Editing a helical minibinder against an archaeal Roadblock/LAMTOR2 protein

The target is a Roadblock/LAMTOR2 domain-containing protein from a Nitrososphaeria archaeon: MPEESLMELCRRLVASSRESLESAMVVTEDGVILAHNPVDRVNEDAAAVGAAVVAGLKYISEHYGLGKVSRFDVDLVSGGARRKLVMKPMEGGKILILITSQRPNLGLIDLLLEQVR

The starting design is a 77-residue minibinder: SEEVEEIEKEIEEKEEVLEILDKLERILKKLLKRREKEKDGEENEAIIELIKEVLDFLDDVKEITEKSIEELEEALS

A model of the two together, with the target as the first chain:
């Protein structure tokens, strides 16, 4: 059985989000973008920020014995607009990074993320 | 001894973390320079501030990591 590619994963998450996600991407721990959706919208800033935050938090959590980093969310506020940057470590040293709409369905996003390994 | 080998492995792992953080800092600094040359806007300014905050965070993580390596090296001596 063929496995879902990273590009297919990003597309599925955005499509299944009912407009709660503007974009999804998968990056390596050192900031290389492996996949993204929409395919014509690459966010190099989000990729580098997400990789850096996850890398730093993983070390801090290990250093203090706090457990595994499961997910980290950042609220982004610009003028009257609010969005979330969601970062989730994946297997194999990959990081899923999501950028939400302004009024996302957080419960749906939580459900979609439970299926990501 | 096994204790010395475990300490040396831990130092090596922390040095690998520093290498990853250095690479990420270089990427973020390039992105920051590019963003600072672009025309203004509230979104651009917010992204610039976010990158600066993350760079400050990485500096703190690196300091903690470096101090941990120093402590481990002292344990070997």
């Amino acid at each position: 059985m063929p496995e879902e590619s990273l590009m297919e994963l990003c597309r599925r998450l955005v499509a299944s989000s009912r407009e709660s996600l503007e974009s999804a991407m998968v990056v390596t721990e050192d900031g290389v973008i492996l996949a993204h959706n929409p395919v014509d919208r690459v966010n190099e800033d989000a990729a580098a920020v997400g990789a850096a935050v996850v890398a730093g938090l993983k070390y801090i959590s290990e250093h203090y014995g706090l457990g595994k980093v499961s997910r980290f969310d950042v609220d982004l506020v610009s003028g009257g607009a609010r969005r979330k940057l969601v970062m989730k470590p994946m297997e194999g040293g990959k990081i899923l990074i999501l950028i939400t709409s302004q009024r996302p369905n957080l419960g749906l996003i939580d459900l979609l993320l439970e299926q990501v390994r | 001894s096994e204790e010395v080998e475990e300490i040396e492995k831990e130092i090596e792992e922390k040095e690998e973390v520093l290498e990853i953080l250095d690479k990420l800092e270089r990427i973020l600094k390039k992105l920051l320079k590019r963003r600072e040359k672009e025309k203004d806007g509230e979104e651009n300014e917010a992204i610039i501030e976010l990158i600066k905050e993350v760079l400050d965070f990485l500096d703190d993580v690196k300091e903690i990591t470096e101090k941990s390596i120093e402590e481990l090296e002292e344990a070997l001596s």

The site lies mostly on a helical face of the target. Its middle is nonpolar and includes Ala48, Val49, Ala52, Val53 and Gly56. Acidic Glu44 and Asp45 sit at one end, Tyr59 and His63 at the other, and a loop carrying Asp30 and a strand carrying Leu76 and Ser78 lie alongside. The binder covers this surface with two helices.

All structures and outcomes here are computed predictions, with nothing measured in a lab. Each round edits the working design, the best binder so far, and is judged against it.

Round 1. Leu28, in the binder's first helix, rests on the target's Ala48 and Val49. Does Leu28→Val undermine what the working design already does well? Result: Yes, predicted binding falls sharply, and the edit is dropped. The variant has no reliable placement on the target. Valine is shorter and less suited to helices, so it may leave a gap over this nonpolar patch.

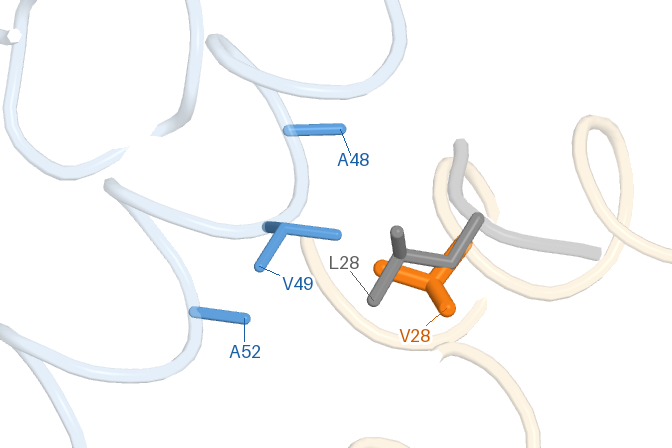
Leu28→Val beside target Ala48, Val49 and Ala52, with the old side chain gray, the new one orange and target residues blue. These views use one predicted model apiece and draw its polar contacts as dashes; the text counts only contacts that most of the models share.

Round 2. Ile64, in the binder's second helix, leans on the target's His63. Is Ile64→Leu expected to enhance affinity, reduce it or leave it alone? Result: It is predicted to be about neutral, so Ile64 stays. Leucine touches both His63 and Tyr59 on the target, and binder Phe57 picks up target Ile60. The two similar side chains probably do much the same job, despite the added contacts.

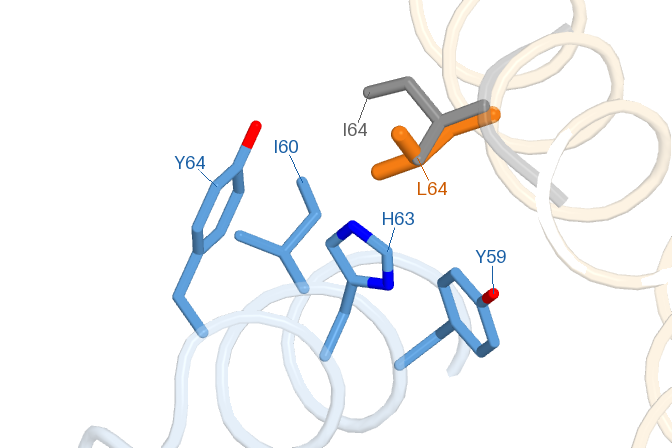
Ile64→Leu with target Tyr59, Ile60, His63 and Tyr64.

Round 3. The binder's Leu21, in the first helix, only grazes target Ala55 and Gly56. Should Leu21→Pro count as a predicted gain in binding? Result: No, it brings a large predicted loss and is discarded. Proline makes no lasting target contact. The hydrogen bond from binder Lys14 to target Tyr59 disappears, although binder Thr65 forms one there and binder Phe57 reaches target Ile60. Proline lacks the backbone hydrogen a helix relies on, so it likely distorts this one.

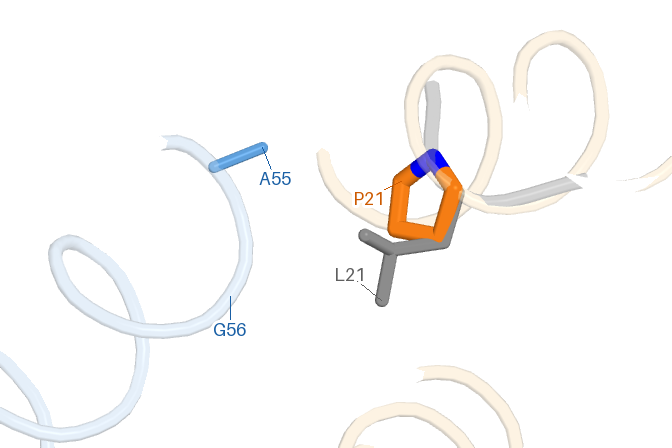
Leu21→Pro with target Ala55 and Gly56.

Round 4. Does Leu28→Trp, at the binder's contact with target Ala48 and Val49, set the working design back? Result: Yes, modelled binding is far weaker, and leucine stays. No trustworthy bound arrangement emerges. Tryptophan is hydrophobic, but its double ring is probably too big to fit against the target helix.

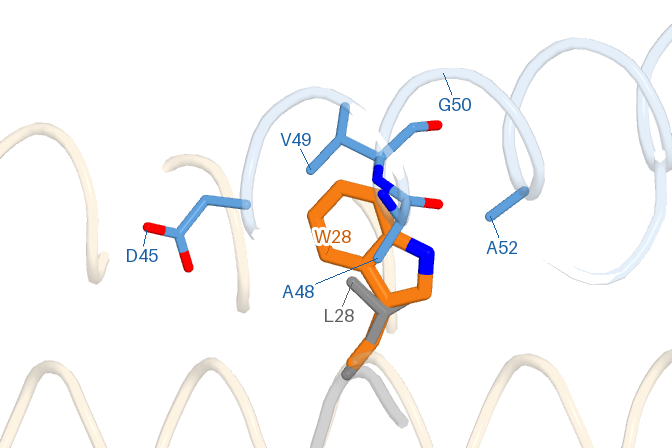
Leu28→Trp, overlaid on the working design's pose, with target Asp45, Ala48, Val49 and Ala52.

Round 5. Glu42, in the binder's second helix, brushes target Ser78 and Gly79. Is Glu42→Gln enhancing, reducing or neutral for computed affinity? Result: Roughly neutral in the prediction, so it is not adopted. Gln42 settles against Ser78 and makes a backbone hydrogen bond with it, but these closer contacts bring no evident advantage.

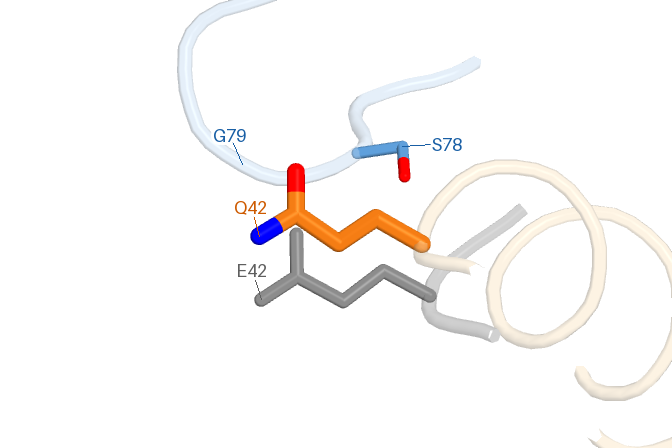
Glu42→Gln with target Ser78 and Gly79.

Round 6. The target's Asp45 forms a salt bridge with Arg35 in the binder's first helix and touches Ile47 in its second. Are Arg35→Asn and Ile47→Leu together expected to gain binding? Result: No, predicted binding is about level, and neither edit is kept. Asn35 hydrogen-bonds to Asp45, Leu47 shifts to target Leu76, and binder Leu50 adds target Val74. The new contacts may simply offset those given up, though the two edits cannot be judged separately.

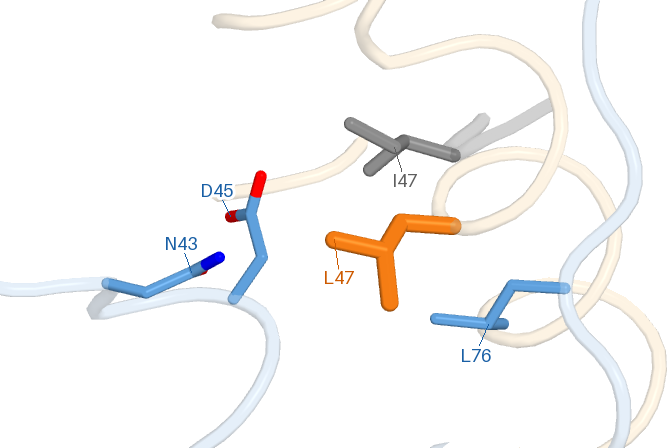
Ile47→Leu with target Asn43, Asp45 and Leu76.

Round 7. In the binder's first helix, Ile20 just reaches target Glu29, while Leu21 skims target Ala55 and Gly56. Do Ile20→Tyr and Leu21→Tyr undermine the working design? Result: Yes, the predicted loss is large, and both are dropped. The binder's position on the target becomes uncertain. Two aromatic rings may crowd the space between binder and target, but either could be responsible.

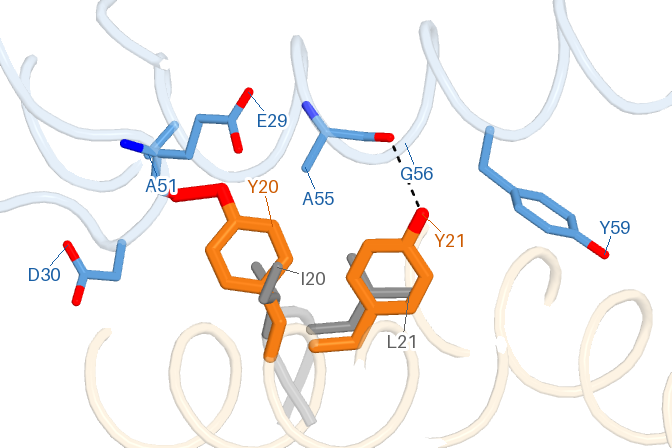
Ile20→Tyr and Leu21→Tyr with target Glu29, Asp30, Ala55, Gly56 and Tyr59.

Round 8. Leu28→Arg puts a positive charge where the binder meets target Ala48 and Val49. Does it raise, lower or preserve predicted affinity? Result: It lowers predicted affinity greatly and is rejected. There is no dependable complex to inspect. Although the target has acidic residues nearby, this spot is nonpolar, and burying a charge here is likely costly.

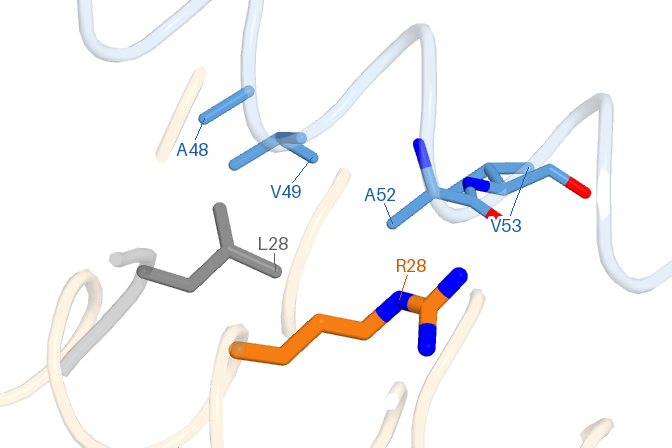
Leu28→Arg with target Ala48, Val49, Ala52 and Val53.

Round 9. Leu24, in the binder's first helix, nestles against target Asp30, Ala51 and Ala52, and Leu50, in its second, covers target Val49. Do Leu24→Val and Leu50→Lys make a predicted gain-of-binding variant? Result: No, computed binding drops steeply, and both leucines stay. The variant cannot be placed with confidence. Shortening one side chain and charging the other could each spoil the nonpolar packing, and this round cannot tell them apart.

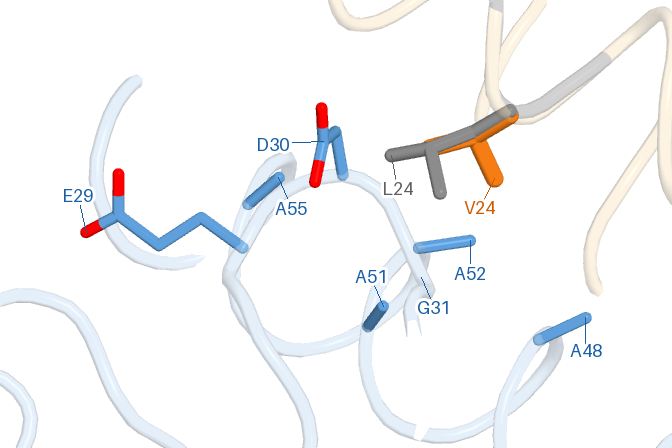
Leu24→Val, overlaid on the working design's pose, with target Asp30, Ala51 and Ala52.

Round 10. The binder's Ile47 lies against target Asp45. Does Ile47→Thr cost the working design anything? Result: No, it keeps pace in predicted binding, though it is not carried forward. Threonine holds the Asp45 contact, and binder Glu43 gains a salt bridge to target Arg83. Next to a charged residue, a smaller and more polar side chain seems acceptable.

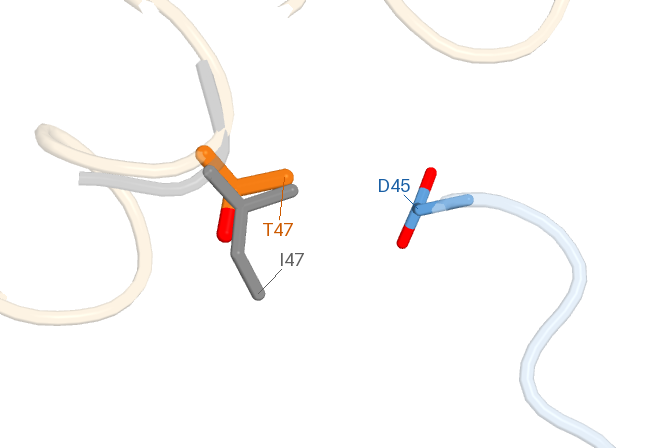
Ile47→Thr with target Asp45.

Round 11. Leu28→Lys places a flexible, charged binder side chain at the contact with target Ala48 and Val49. Is its predicted effect on affinity enhancing, reducing or neutral? Result: Strongly reducing, as modelled, so leucine remains. No convincing bound structure appears. As with arginine, the likely problem is a charge losing its water against a nonpolar surface.

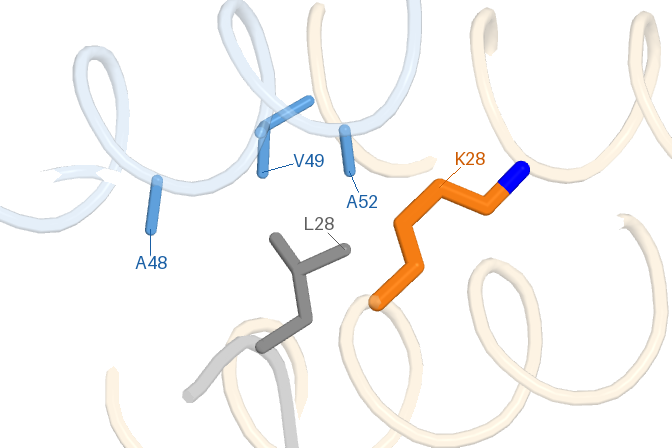
Leu28→Lys with target Ala48, Val49 and Ala52.

Round 12. Should Leu24→Tyr, where the binder meets target Asp30, Ala51 and Ala52, be expected to gain binding? Result: No, it loses a great deal of predicted binding and is set aside. The complex is too uncertain to show new contacts. The small alanines probably let the binder helix approach closely, leaving little room for a rigid ring and its hydroxyl.

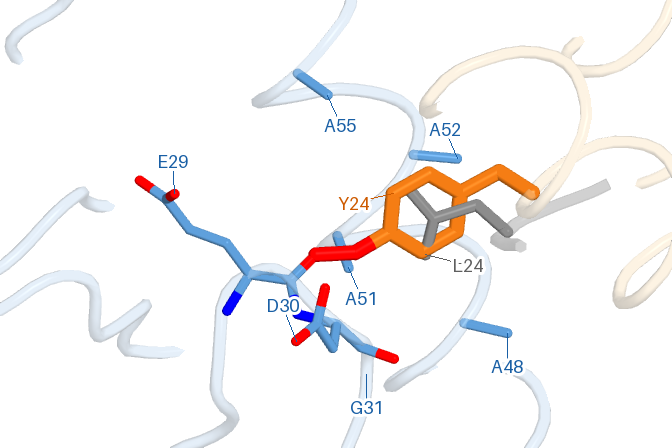
Leu24→Tyr with target Asp30, Ala51, Ala52 and their neighbors.

Round 13. Does Ile64→Glu, at the binder's contact with target His63, undercut the working design? Result: Yes, predicted binding is weaker, and isoleucine stays. Glutamate gives up the packing against His63 and only brushes the target's Tyr59 and Tyr64. Since leucine is tolerated here, the position appears to prefer a nonpolar side chain without demanding one exact shape.

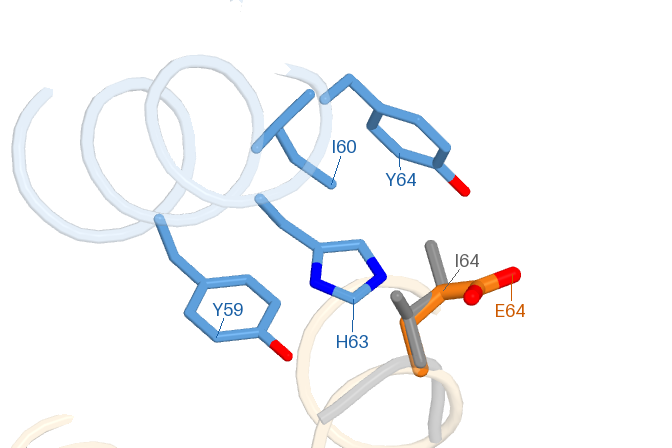
Ile64→Glu with target Tyr59, Ile60, His63 and Tyr64.

Round 14. The binder's Leu50 sits on target Val49. Which way, if any, does Leu50→Phe move computed affinity? Result: It reduces computed affinity and is not kept. The ring touches target Val49, Val74 and Leu76, while target Asp45 loses binder Ile47 and gains binder Leu31. The contacts alone do not explain the loss, though the extra bulk may nudge the helices out of position.

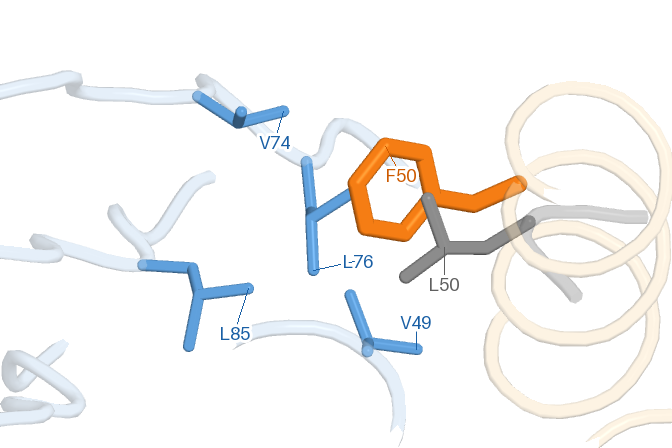
Leu50→Phe with target Val49, Val74, Leu76 and Leu85.

Round 15. The binder's Ile20 makes only glancing contact with target Glu29. Should Ile20→Leu count as a predicted gain in binding? Result: Yes, predicted binding improves, and this variant becomes the working design. Leu20 rests against target Asp30, which binder Lys23 and Leu24 also contact. Leucine branches farther from the backbone than isoleucine, which may fit this loop better without adding bulk, and it also tends to favor helices.

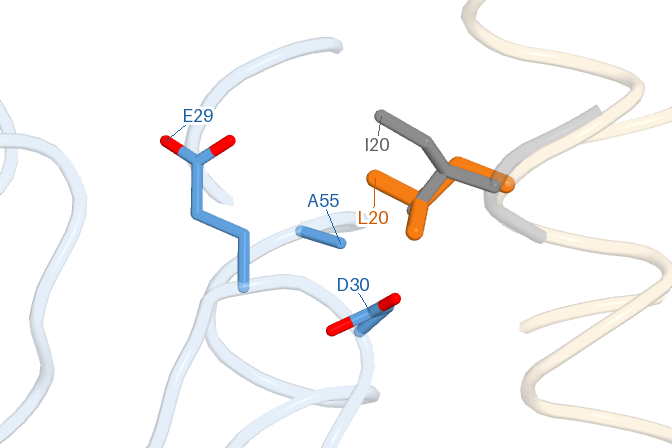
Ile20→Leu with target Glu29, Asp30 and Ala55.

Round 16. In the working design's second helix, Glu42 now hydrogen-bonds to the backbone of target Gly79, and Thr65 touches target Tyr59. Do Glu42→Ala and Thr65→Ala undermine what the design does well? Result: No, they build on it, improving predicted binding, and both are kept. Ala42 lies against target Ser78 and makes a backbone hydrogen bond with it, while Ala65 retains Tyr59. Binder Leu21 and Leu50 also gain packing on target Ala55 and Leu76, respectively. Small, helix-friendly alanines may let the binder sit closer, but neither edit can take the credit alone. Gln42 makes the same Ser78 contacts in round 5 without benefit, so those are unlikely to be the whole explanation.

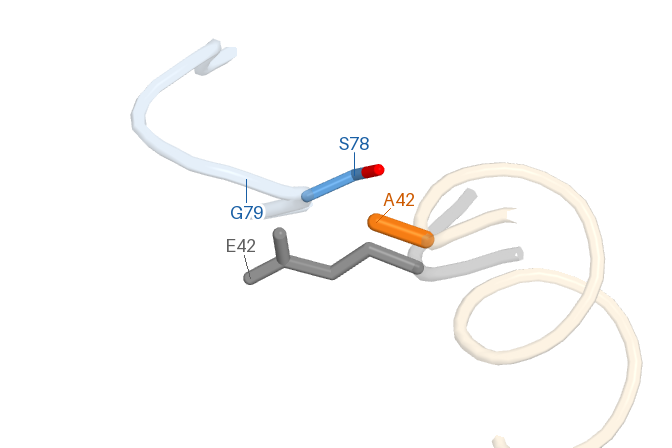
Glu42→Ala with target Ser78 and Gly79.

The best design carries Ile20→Leu, Glu42→Ala and Thr65→Ala. Its interface is modelled with confidence, and it is predicted to bind far better than the start.

Final sequence: SEEVEEIEKEIEEKEEVLELLDKLERILKKLLKRREKEKDGAENEAIIELIKEVLDFLDDVKEIAEKSIEELEEALS

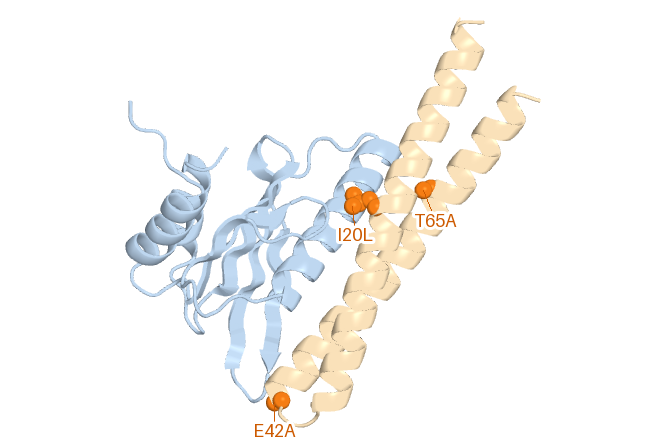
The final complex, with the target pale blue, the binder pale orange and the side chains that differ from the start as orange spheres.

What the predictions favor for this target is a close fit of medium-sized nonpolar side chains along its helical face. Binder Leu28, over target Ala48 and Val49, is the clearest case, since smaller, larger and charged replacements all fare far worse. Leucine is also preferred to the aromatics tried at binder position 24, over target Ala51 and Ala52, and position 50, over target Val49. Binder Val54, Phe57, Leu58 and Val61 extend this nonpolar surface, and Lys23, Arg34 and Arg35 form salt bridges with target Asp30, Glu44 and Asp45, though none of these is tested alone.

Around the edges, the predictions favor leucine at binder position 20, isoleucine or leucine at 64, and alanines at 42 and 65 taken together, while 47 tolerates threonine. They argue against proline within the first helix, charge at 28 or 64, and aromatic bulk at 24, 28, 50 or the 20 and 21 pair. Added contacts do not always improve predicted binding, and a side chain that fits seems to matter more than one that reaches farther.